The target is a transposase IS200-like domain-containing protein from the PVC group of bacteria; the sequence used here may be a single domain of it.

Target sequence: MKPHPDKPHRLSEIFSYYNPPVYFVTFCTADRKPILSNDSVHQKFCNFSENAIQHGVAIGQYVIMPDHIHCFIRMAPDQTLGTTIRLIKRSLSAAITDPLPHWQPGFFDHLLRHSESYSEKWNYVKNNPVCDGLVRNPDDWPYQGQITEIRY

The site spans a strand surface carrying F24, T26, F108 and H110, the adjoining loops with R32, Q104 to F107 and R113, and a helix presenting S117, E120, K121 and Y124. The starting design, a 94-residue minibinder, meets it with helix 2 and the loop that follows.

Starting binder: MSKEEMIETARYLIRKIEELRELIRSGAPEEEVREKYQEFLDEFFRFKFQNPKETKPFIPPFNNEDEPDPLNKYDRNLKEFKRQLEELLEELEQ

Folding the sequences together gives this model.
């Protein structure tokens, strides 16, 4: 089992001469089935996210809830959210043994224009497991982390 | 946030949705709509984050992955945001 990275990659390691905007992204399982919060899915998410770095996709902080995922993403100009999310879903499906379909079509995205908006969304996201009664402290939720350092 | 403040804010957000959907229907430039849509999202999520228990059922509206027209995407999302806010108002006003 591979946990989320302890030391996230710096953005300069990925985008040496471009600072793309941050997207707040959410996507859900089909019928809100609670099939995502386990070590296998988490390992797949981290492995995909590490490999995505070489393709100009920087996935920052994330939280894997039982039936949906929140994450923050920056991308090189030649990458699209639609393709990125489709590939994430495909990768995670390999770790999901439940019958198809695994995913609700589509995703939610919000382009973040201000540091305050990023902070507000991260505060919400990190507290999702507490608000849902899964843990008492956000740091106790195991299916979370940060792959690339995203600062505004 | 008090119950009365939540009702006021939800109604305000619904009015912003209605204004923005009318702006789309009237043929406003995409850039103007995009800016106002992002401002609405900031306000909507601030409301959601300030009231996590009451807005727990809110599900983000999902974009059609293949929708090529961003104005159609915004309009569908705004319709769904309105539906969720109206459900909240119904619960609060019982």
């Amino acid at each position: 089992m591979k946990p989320h990275p302890d030391k996230p990659h710096r953005l300069s390691e990925i985008f040496s001469y471009y600072n793309p905007p941050v997207y707040f992204v959410t996507f859900c399982t089909a019928d809100r089935k609670p099939i995502l919060s386990n070590d296998s899915v988490h390992q797949k998410f981290c492995n995909f996210s590490e490999n995505a770095i070489q393709h100009g996709v920087a996935i920052g902080q994330y939280v894997i809830m039982p039936d949906h995922i929140h994450c923050f993403i920056r991308m090189a100009p030649d990458q699209t959210l639609g393709t990125t999310i489709r590939l994430i879903k495909r990768s995670l499906s390999a770790a999901i043994t439940d019958p198809l379909p695994h995913w609700q079509p589509g995703f939610f995205d919000h382009l973040l224009r201000h540091s305050e908006s990023y902070s507000e969304k991260w505060n919400y996201v990190k507290n999702n497991p507490v608000c849902d009664g899964l843990v008492r402290n956000p740091d106790d939720w195991p299916y979370q982390g940060q792959i690339t350092e995203i600062r505004y | 946030m008090s119950k009365e403040e939540m009702i006021e804010t939800a109604r305000y957000l619904i009015r912003k949705i209605e204004e923005l959907r009318e702006l789309i229907r009237s043929g406003a430039p995409e850039e103007e709509v995009r800016e106002k849509y992002q401002e609405f999202l900031d306000e909507f999520f601030r409301f959601k984050f300030q009231n996590p228990k009451e807005t727990k059922p809110f599900i983000p509206p999902f974009n059609n992955e293949d929708e090529p027209d961003p104005l159609n995407k915004y309009d569908r999302n705004l319709k769904e945001f309105k539906r969720q806010l109206e459900e909240l108002l119904e619960e609060l006003e019982q």

All structures here are computed, so every effect on binding is a prediction rather than a measurement. Each candidate is made from, and compared with, the best design so far, called the parent sequence. Substitutions are always in the binder.

## Candidate 1: F49R

Judged against the parent sequence, F49R confers diminished predicted binding. F49, on helix 2, rests against the target's E120, K121 and Y124. The arginine variant cannot be placed reliably, so its contacts are unknown, but a positive charge beside target K121 may be unwelcome. The starting design is kept.

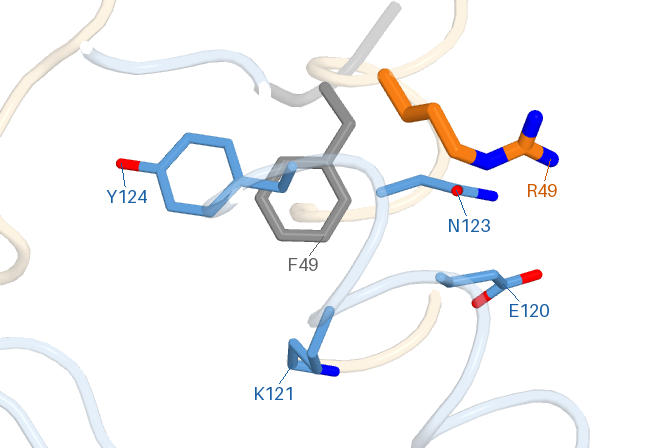
F49R near target E120, K121 and Y124, with the old side chain in gray, the new one in orange and target residues in blue. Here and below, any dashes link polar atoms that lie close in one sampled model; a bond that most other predictions lack is treated as absent in the text.

## Candidate 2: D42N and F62I

D42N with F62I on the target: a probable wash in the models. On helix 2, D42 hydrogen bonds to target H110 and forms salt bridges with R113 and K121, whereas neutral N42 bonds to S117. In the loop, F62 lies across target F27, C28, Q104 and G106 to F108, while I62 only grazes Q104 and P105. These losses do not explain the unchanged result, and the pair is dropped.

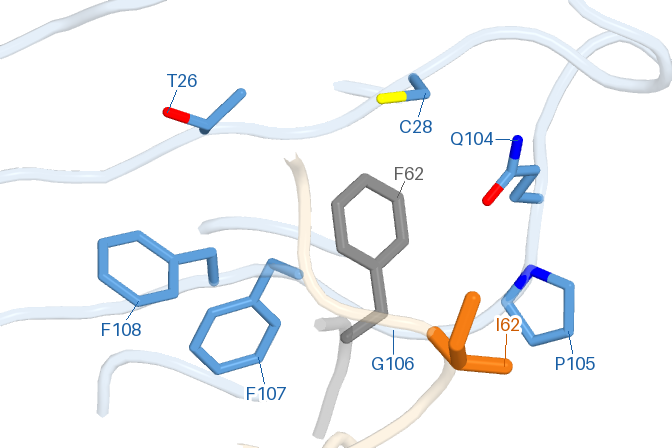
F62I beside target C28, Q104, P105, F107 and F108.

## Candidate 3: Q38L and F49Y

The predicted outcome of Q38L with F49Y is no real change in binding. Leucine at helix 2 position 38 gives up a hydrogen bond to target H110 and leans on L111 and R113. Y49 keeps the phenylalanine's packing and adds hydrogen bonding to target K121. Gains and losses may offset each other; neither substitution is kept.

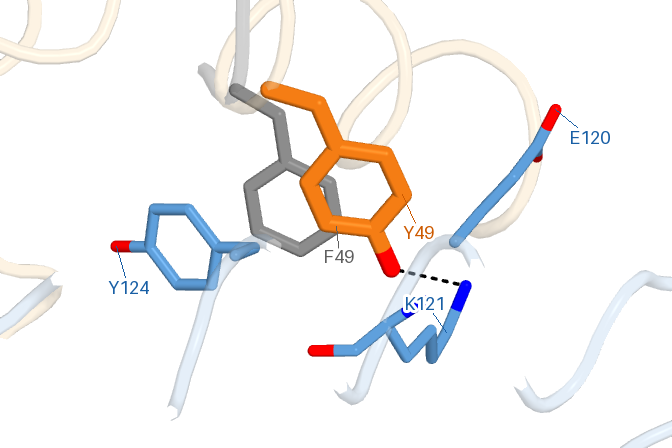
F49Y against target E120, K121 and Y124.

## Candidate 4: F62Y and N63M

In a word, the prediction for F62Y with N63M is neutral. Y62 leaves the phenylalanine's broad seat for target P105. N63 pairs backbone to backbone with target F107 and hydrogen bonds to D109, while M63 pairs with G106 and touches F107 and F108. Binder F58 also reaches target T26 and F108, so the loop may compensate by rearranging. The parent sequence stands.

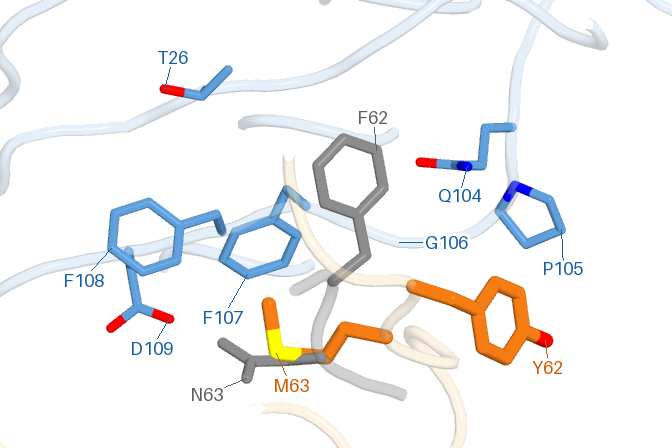
F62Y and N63M along target Q104 to D109.

## Candidate 5: E35A

The binder bearing E35A is predicted to stick to the target as well as the parent sequence. Alanine removes a salt bridge from helix 2 to target R113 and makes no lasting contact itself. That ion pair seems to contribute little, as is common for solvent-exposed ones. The substitution is not kept.

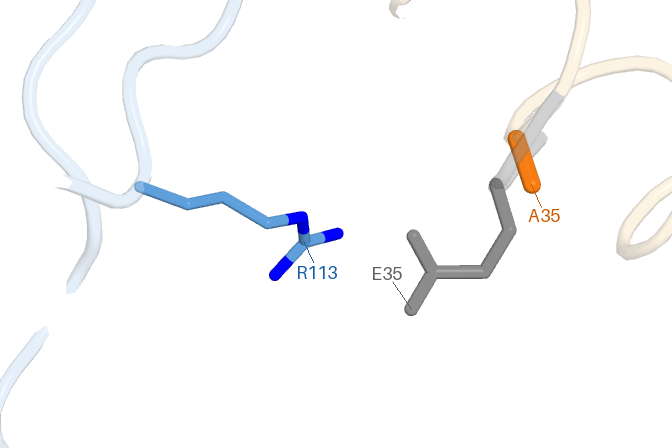
E35A opposite target R113.

## Candidate 6: R46K and F49Q

Relative to the parent sequence, R46K with F49Q confers no change in predicted binding. On helix 2, K46 still touches target E120 but lacks the arginine's salt bridge. Q49 also touches E120, losing the ring's contact with K121 and Y124, while the backbone of binder F58 gains a hydrogen bond to target Y124. An aromatic at 49 appears dispensable here. The pair is set aside.

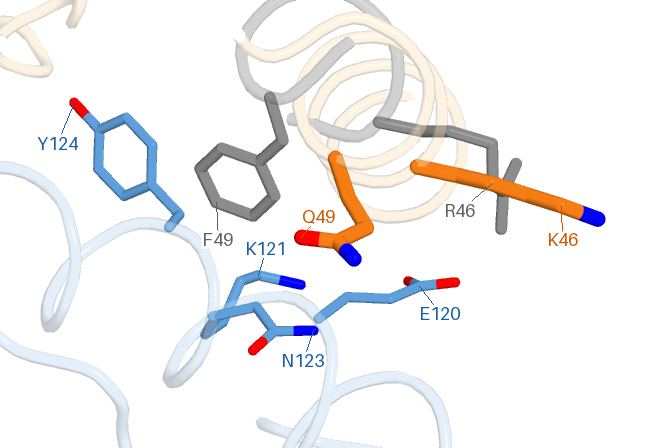
R46K and F49Q facing target E120, K121 and Y124.

## Candidate 7: D42Y

D42Y on the target: a large predicted impairment. The aspartate sits among target H110, R113 and K121, and with tyrosine the models find no dependable arrangement of the complex. Since neutral asparagine is tolerated in candidate 2, the ring's bulk is a likelier cause than lost charge alone. D42 stays.

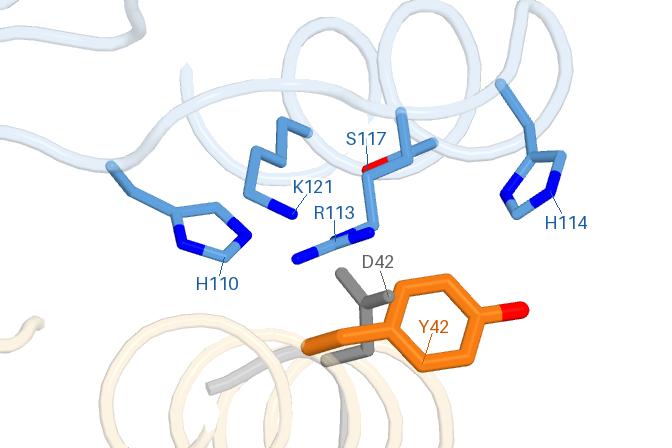
D42Y among target H110, R113, S117 and K121.

## Candidate 8: F49M

The computed outcome of F49M is essentially unchanged binding. Methionine keeps the contact with target E120 and Y124 but not K121. A flexible, uncharged side chain seems able to stand in for the ring, though without benefit, so F49 remains.

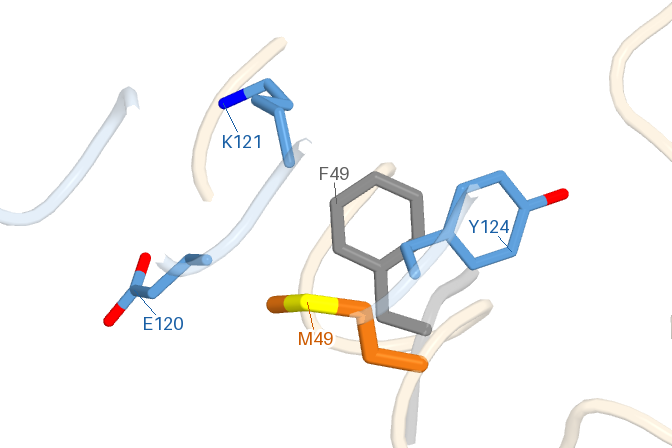
F49M beside target E120, K121 and Y124.

## Candidate 9: K73R

Summed up in a word, K73R is predicted to be neutral. K73, on helix 3, only brushes target D109, and arginine finds no consistent partner. Keeping the charge at such a marginal contact would be expected to matter little. The parent sequence is unchanged.

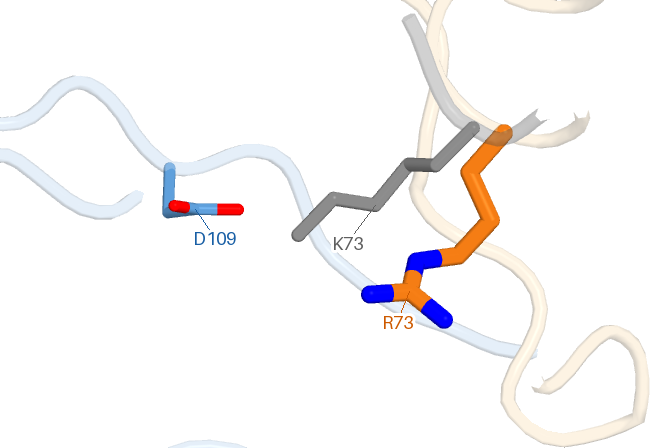
K73R near target D109.

## Candidate 10: I59R

The binder bearing I59R is predicted to stick to the target better than the parent sequence. Loop residue I59 rests on target R32, and arginine keeps that contact while bringing like charges together. Binder F62 also picks up target T26. Arginines can stack, and the loop may sit better, but the contacts do not clearly explain the gain. I59R is carried forward.

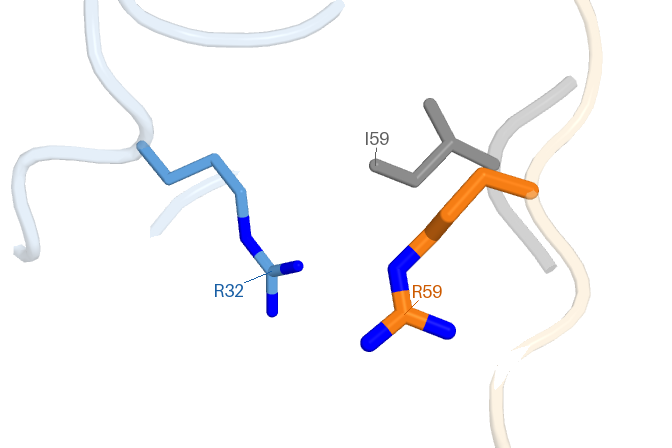
I59R next to target R32.

## Candidate 11: L41R, D42L and K48I

Against the new parent sequence, L41R, D42L and K48I together confer greatly diminished predicted binding. All lie on helix 2: L41 covers target F108 and H110, D42 bonds to H110, S117, R113 and K121, and K48 lies along Y124 and hydrogen bonds to it. No trustworthy complex emerges for the variant. Putting charge on a hydrophobic patch and hydrophobic groups at polar contacts could each hurt, but the effects cannot be separated. The set is discarded.

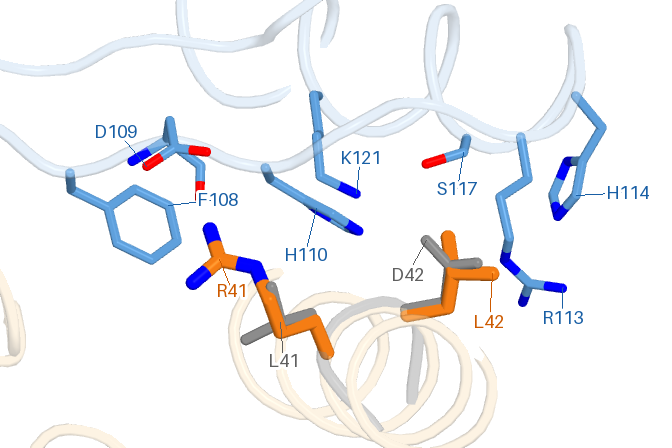
L41R and D42L, with the variant laid onto the earlier design's pose, near target F108, H110, R113 and K121.

## Candidate 12: L41F and D42G

L41F with D42G on the target: a severe impairment, the models predict. The variant's placement is too uncertain to read contacts from. Phenylalanine may crowd target F108 and H110, while glycine removes the aspartate's polar network and tends to destabilize helices. Either could be responsible, and neither is kept.

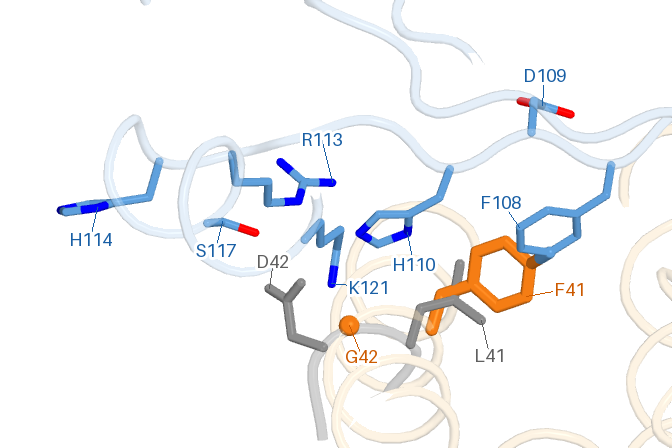
L41F and D42G facing target F108, H110, R113 and K121.

## Candidate 13: L41H and F45E

The predicted outcome of L41H with F45E is a large loss of binding. L41 and F45 lie a helical turn apart and both cover target F108, with L41 also on H110 and F45 on K121. The variant has no well-defined binding mode, plausibly because polar replacements spoil this hydrophobic contact. Both are dropped.

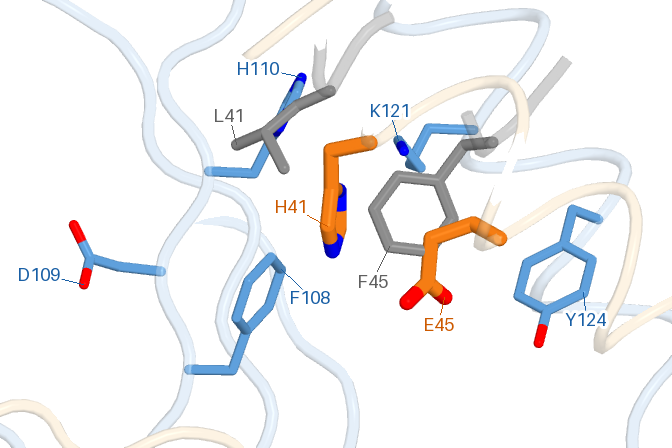
L41H and F45E over target F108, H110 and K121.

## Candidate 14: D42Y

In a word, D42Y, now in the I59R background, is predicted to be worse, and by a wide margin. Y42 only skims target H110 and E120, with none of the aspartate's hydrogen bonds or salt bridges. Binder Q38 also loses its bond to target H110, and binder F45 its contact with target K121, suggesting that the ring displaces helix 2. D42 is retained.

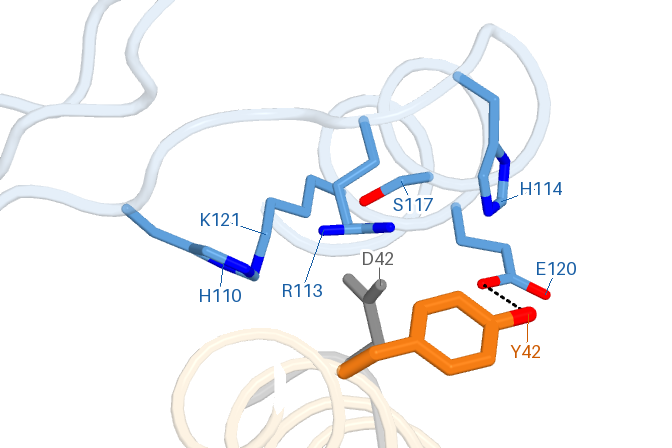
D42Y near target H110, R113, S117, E120 and K121.

## Candidate 15: Q38E

The binder bearing Q38E is expected to stick to the target better than the parent sequence. Like glutamine, glutamate hydrogen bonds to target H110 and the L111 backbone and lies against R113. Binder E35 loses its salt bridge to that arginine. With no new contact to explain the gain, general attraction to target R113 is a plausible cause. Q38E is carried forward.

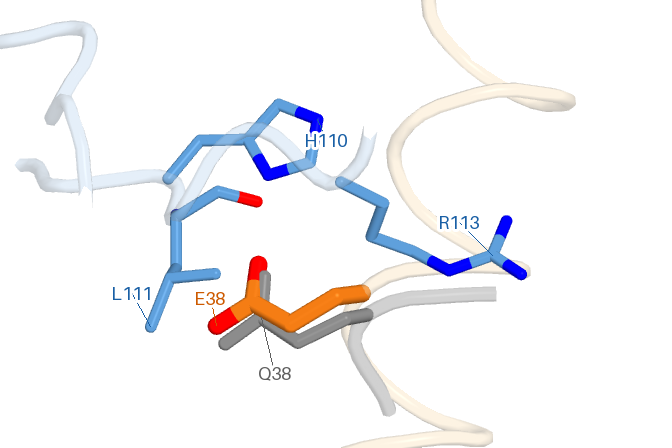
Q38E beside target H110, L111 and R113.

## Candidate 16: P60E and F62L

Judged against the parent sequence, P60E with F62L confers improved predicted binding. E60 keeps the proline's contact with target F108 and adds a hydrogen bond to Y124. L62 covers less than the phenylalanine, retaining target C28, Q104 and F107, while binder P61 and F81 (helix 3) now reach target F108. Repacking around that ring may explain the gain, though neither substitution can be credited alone. Both are carried forward.

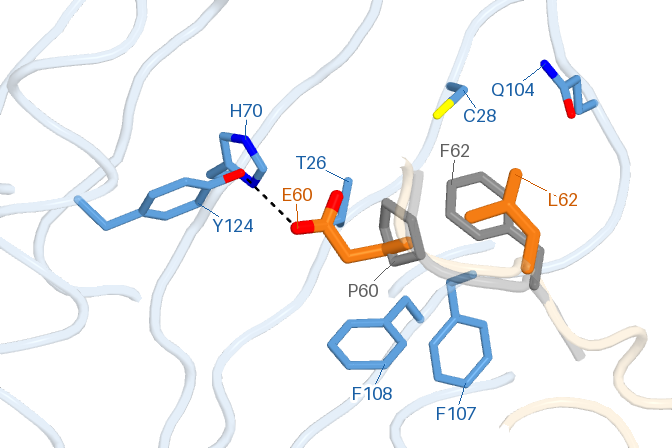
P60E and F62L near target C28, Q104, F107, F108 and Y124.

## Candidate 17: E38S and N63W

E38S with N63W on the target: a probable wash, by prediction. S38 still bonds to target H110, now through a backbone hydrogen bond, and to the L111 backbone. W63 preserves the main-chain pairing with target F107, which needs no particular side chain. Binder D42 and E60 lose their bonds to target H110 and Y124, respectively, with no evident net cost. The pair is not kept.

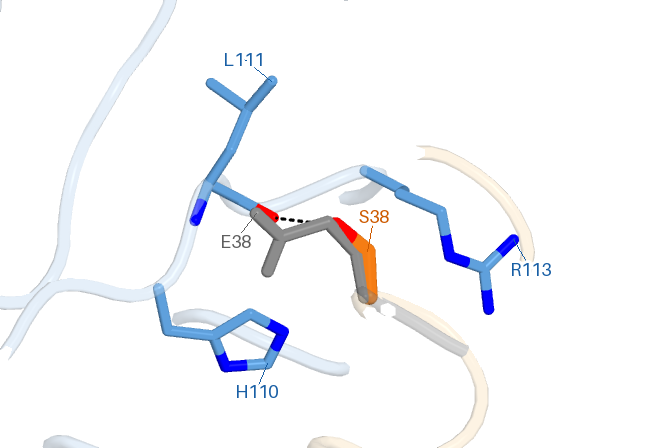
E38S, with the old binder laid onto the new pose, near target H110, L111 and R113.

## Candidate 18: E38D, N64P and P68K

The predicted outcome of E38D, N64P and P68K is a gain in binding. The shorter D38 trades hydrogen bonds with target H110 and L111 for a salt bridge to R113. In the loop, N64 grazes target G106 and P64 grazes G106 and F107, while position 68 makes no stable contact before or after. Binder E60 loses its bond to target Y124. The salt bridge or a proline-stiffened loop could help, but no variant separates them. All three are kept.

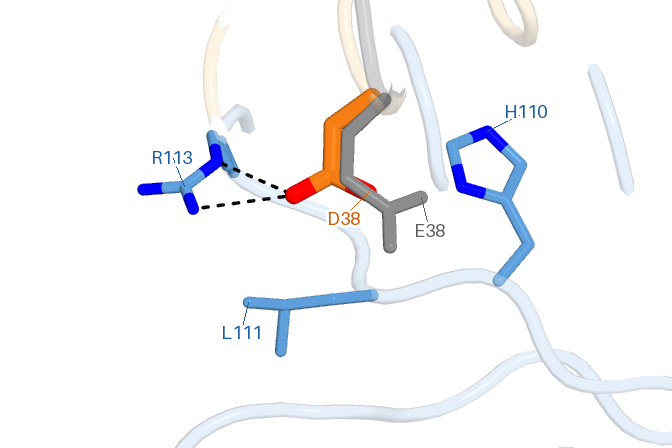
E38D opposite target H110, L111 and R113.

## Final design and target preferences

Candidate 18 is the best design overall. It differs from the start by Q38D, I59R, P60E, F62L, N64P and P68K, and is predicted to bind far better, with a confidently modelled interface.

Final binder: MSKEEMIETARYLIRKIEELRELIRSGAPEEEVREKYDEFLDEFFRFKFQNPKETKPFREPLNPEDEKDPLNKYDRNLKEFKRQLEELLEELEQ

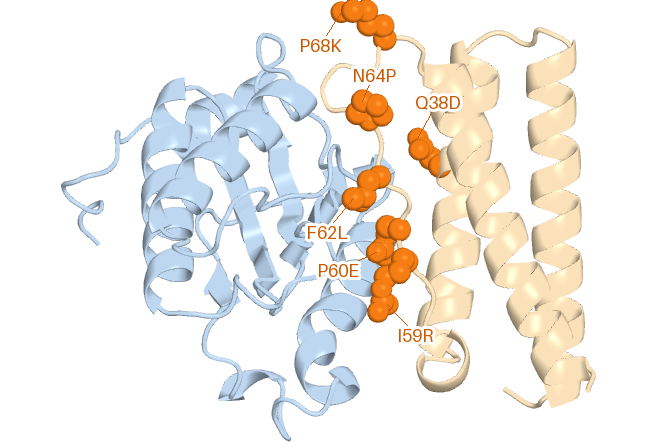
The whole final complex, with the target in pale blue, the binder in pale orange and the side chains that differ from the start as orange spheres.

The predictions favor a hydrophobic center around target F108, covered by binder L41 and F45 and flanked by P61, L62 and F81. L41 and F45 are best left alone, although their replacements appear only in combinations. Beside them, the models favor a small polar side chain at binder position 42, preferably aspartate, facing target H110, S117 and K121, and an acid at 38 near target R113.

In the binder loop, they favor arginine at 59, for unclear reasons, and E60 together with L62. Backbone pairing from position 63 to the target's G106–F107 segment persists with varied side chains. Binder positions 35, 46 and 73 tolerate the changes tried, and 49 accepts several uncharged residues against the target helix.

The predictions argue against tyrosine at 42, arginine at 49, and combinations that replace L41 together with D42 or F45.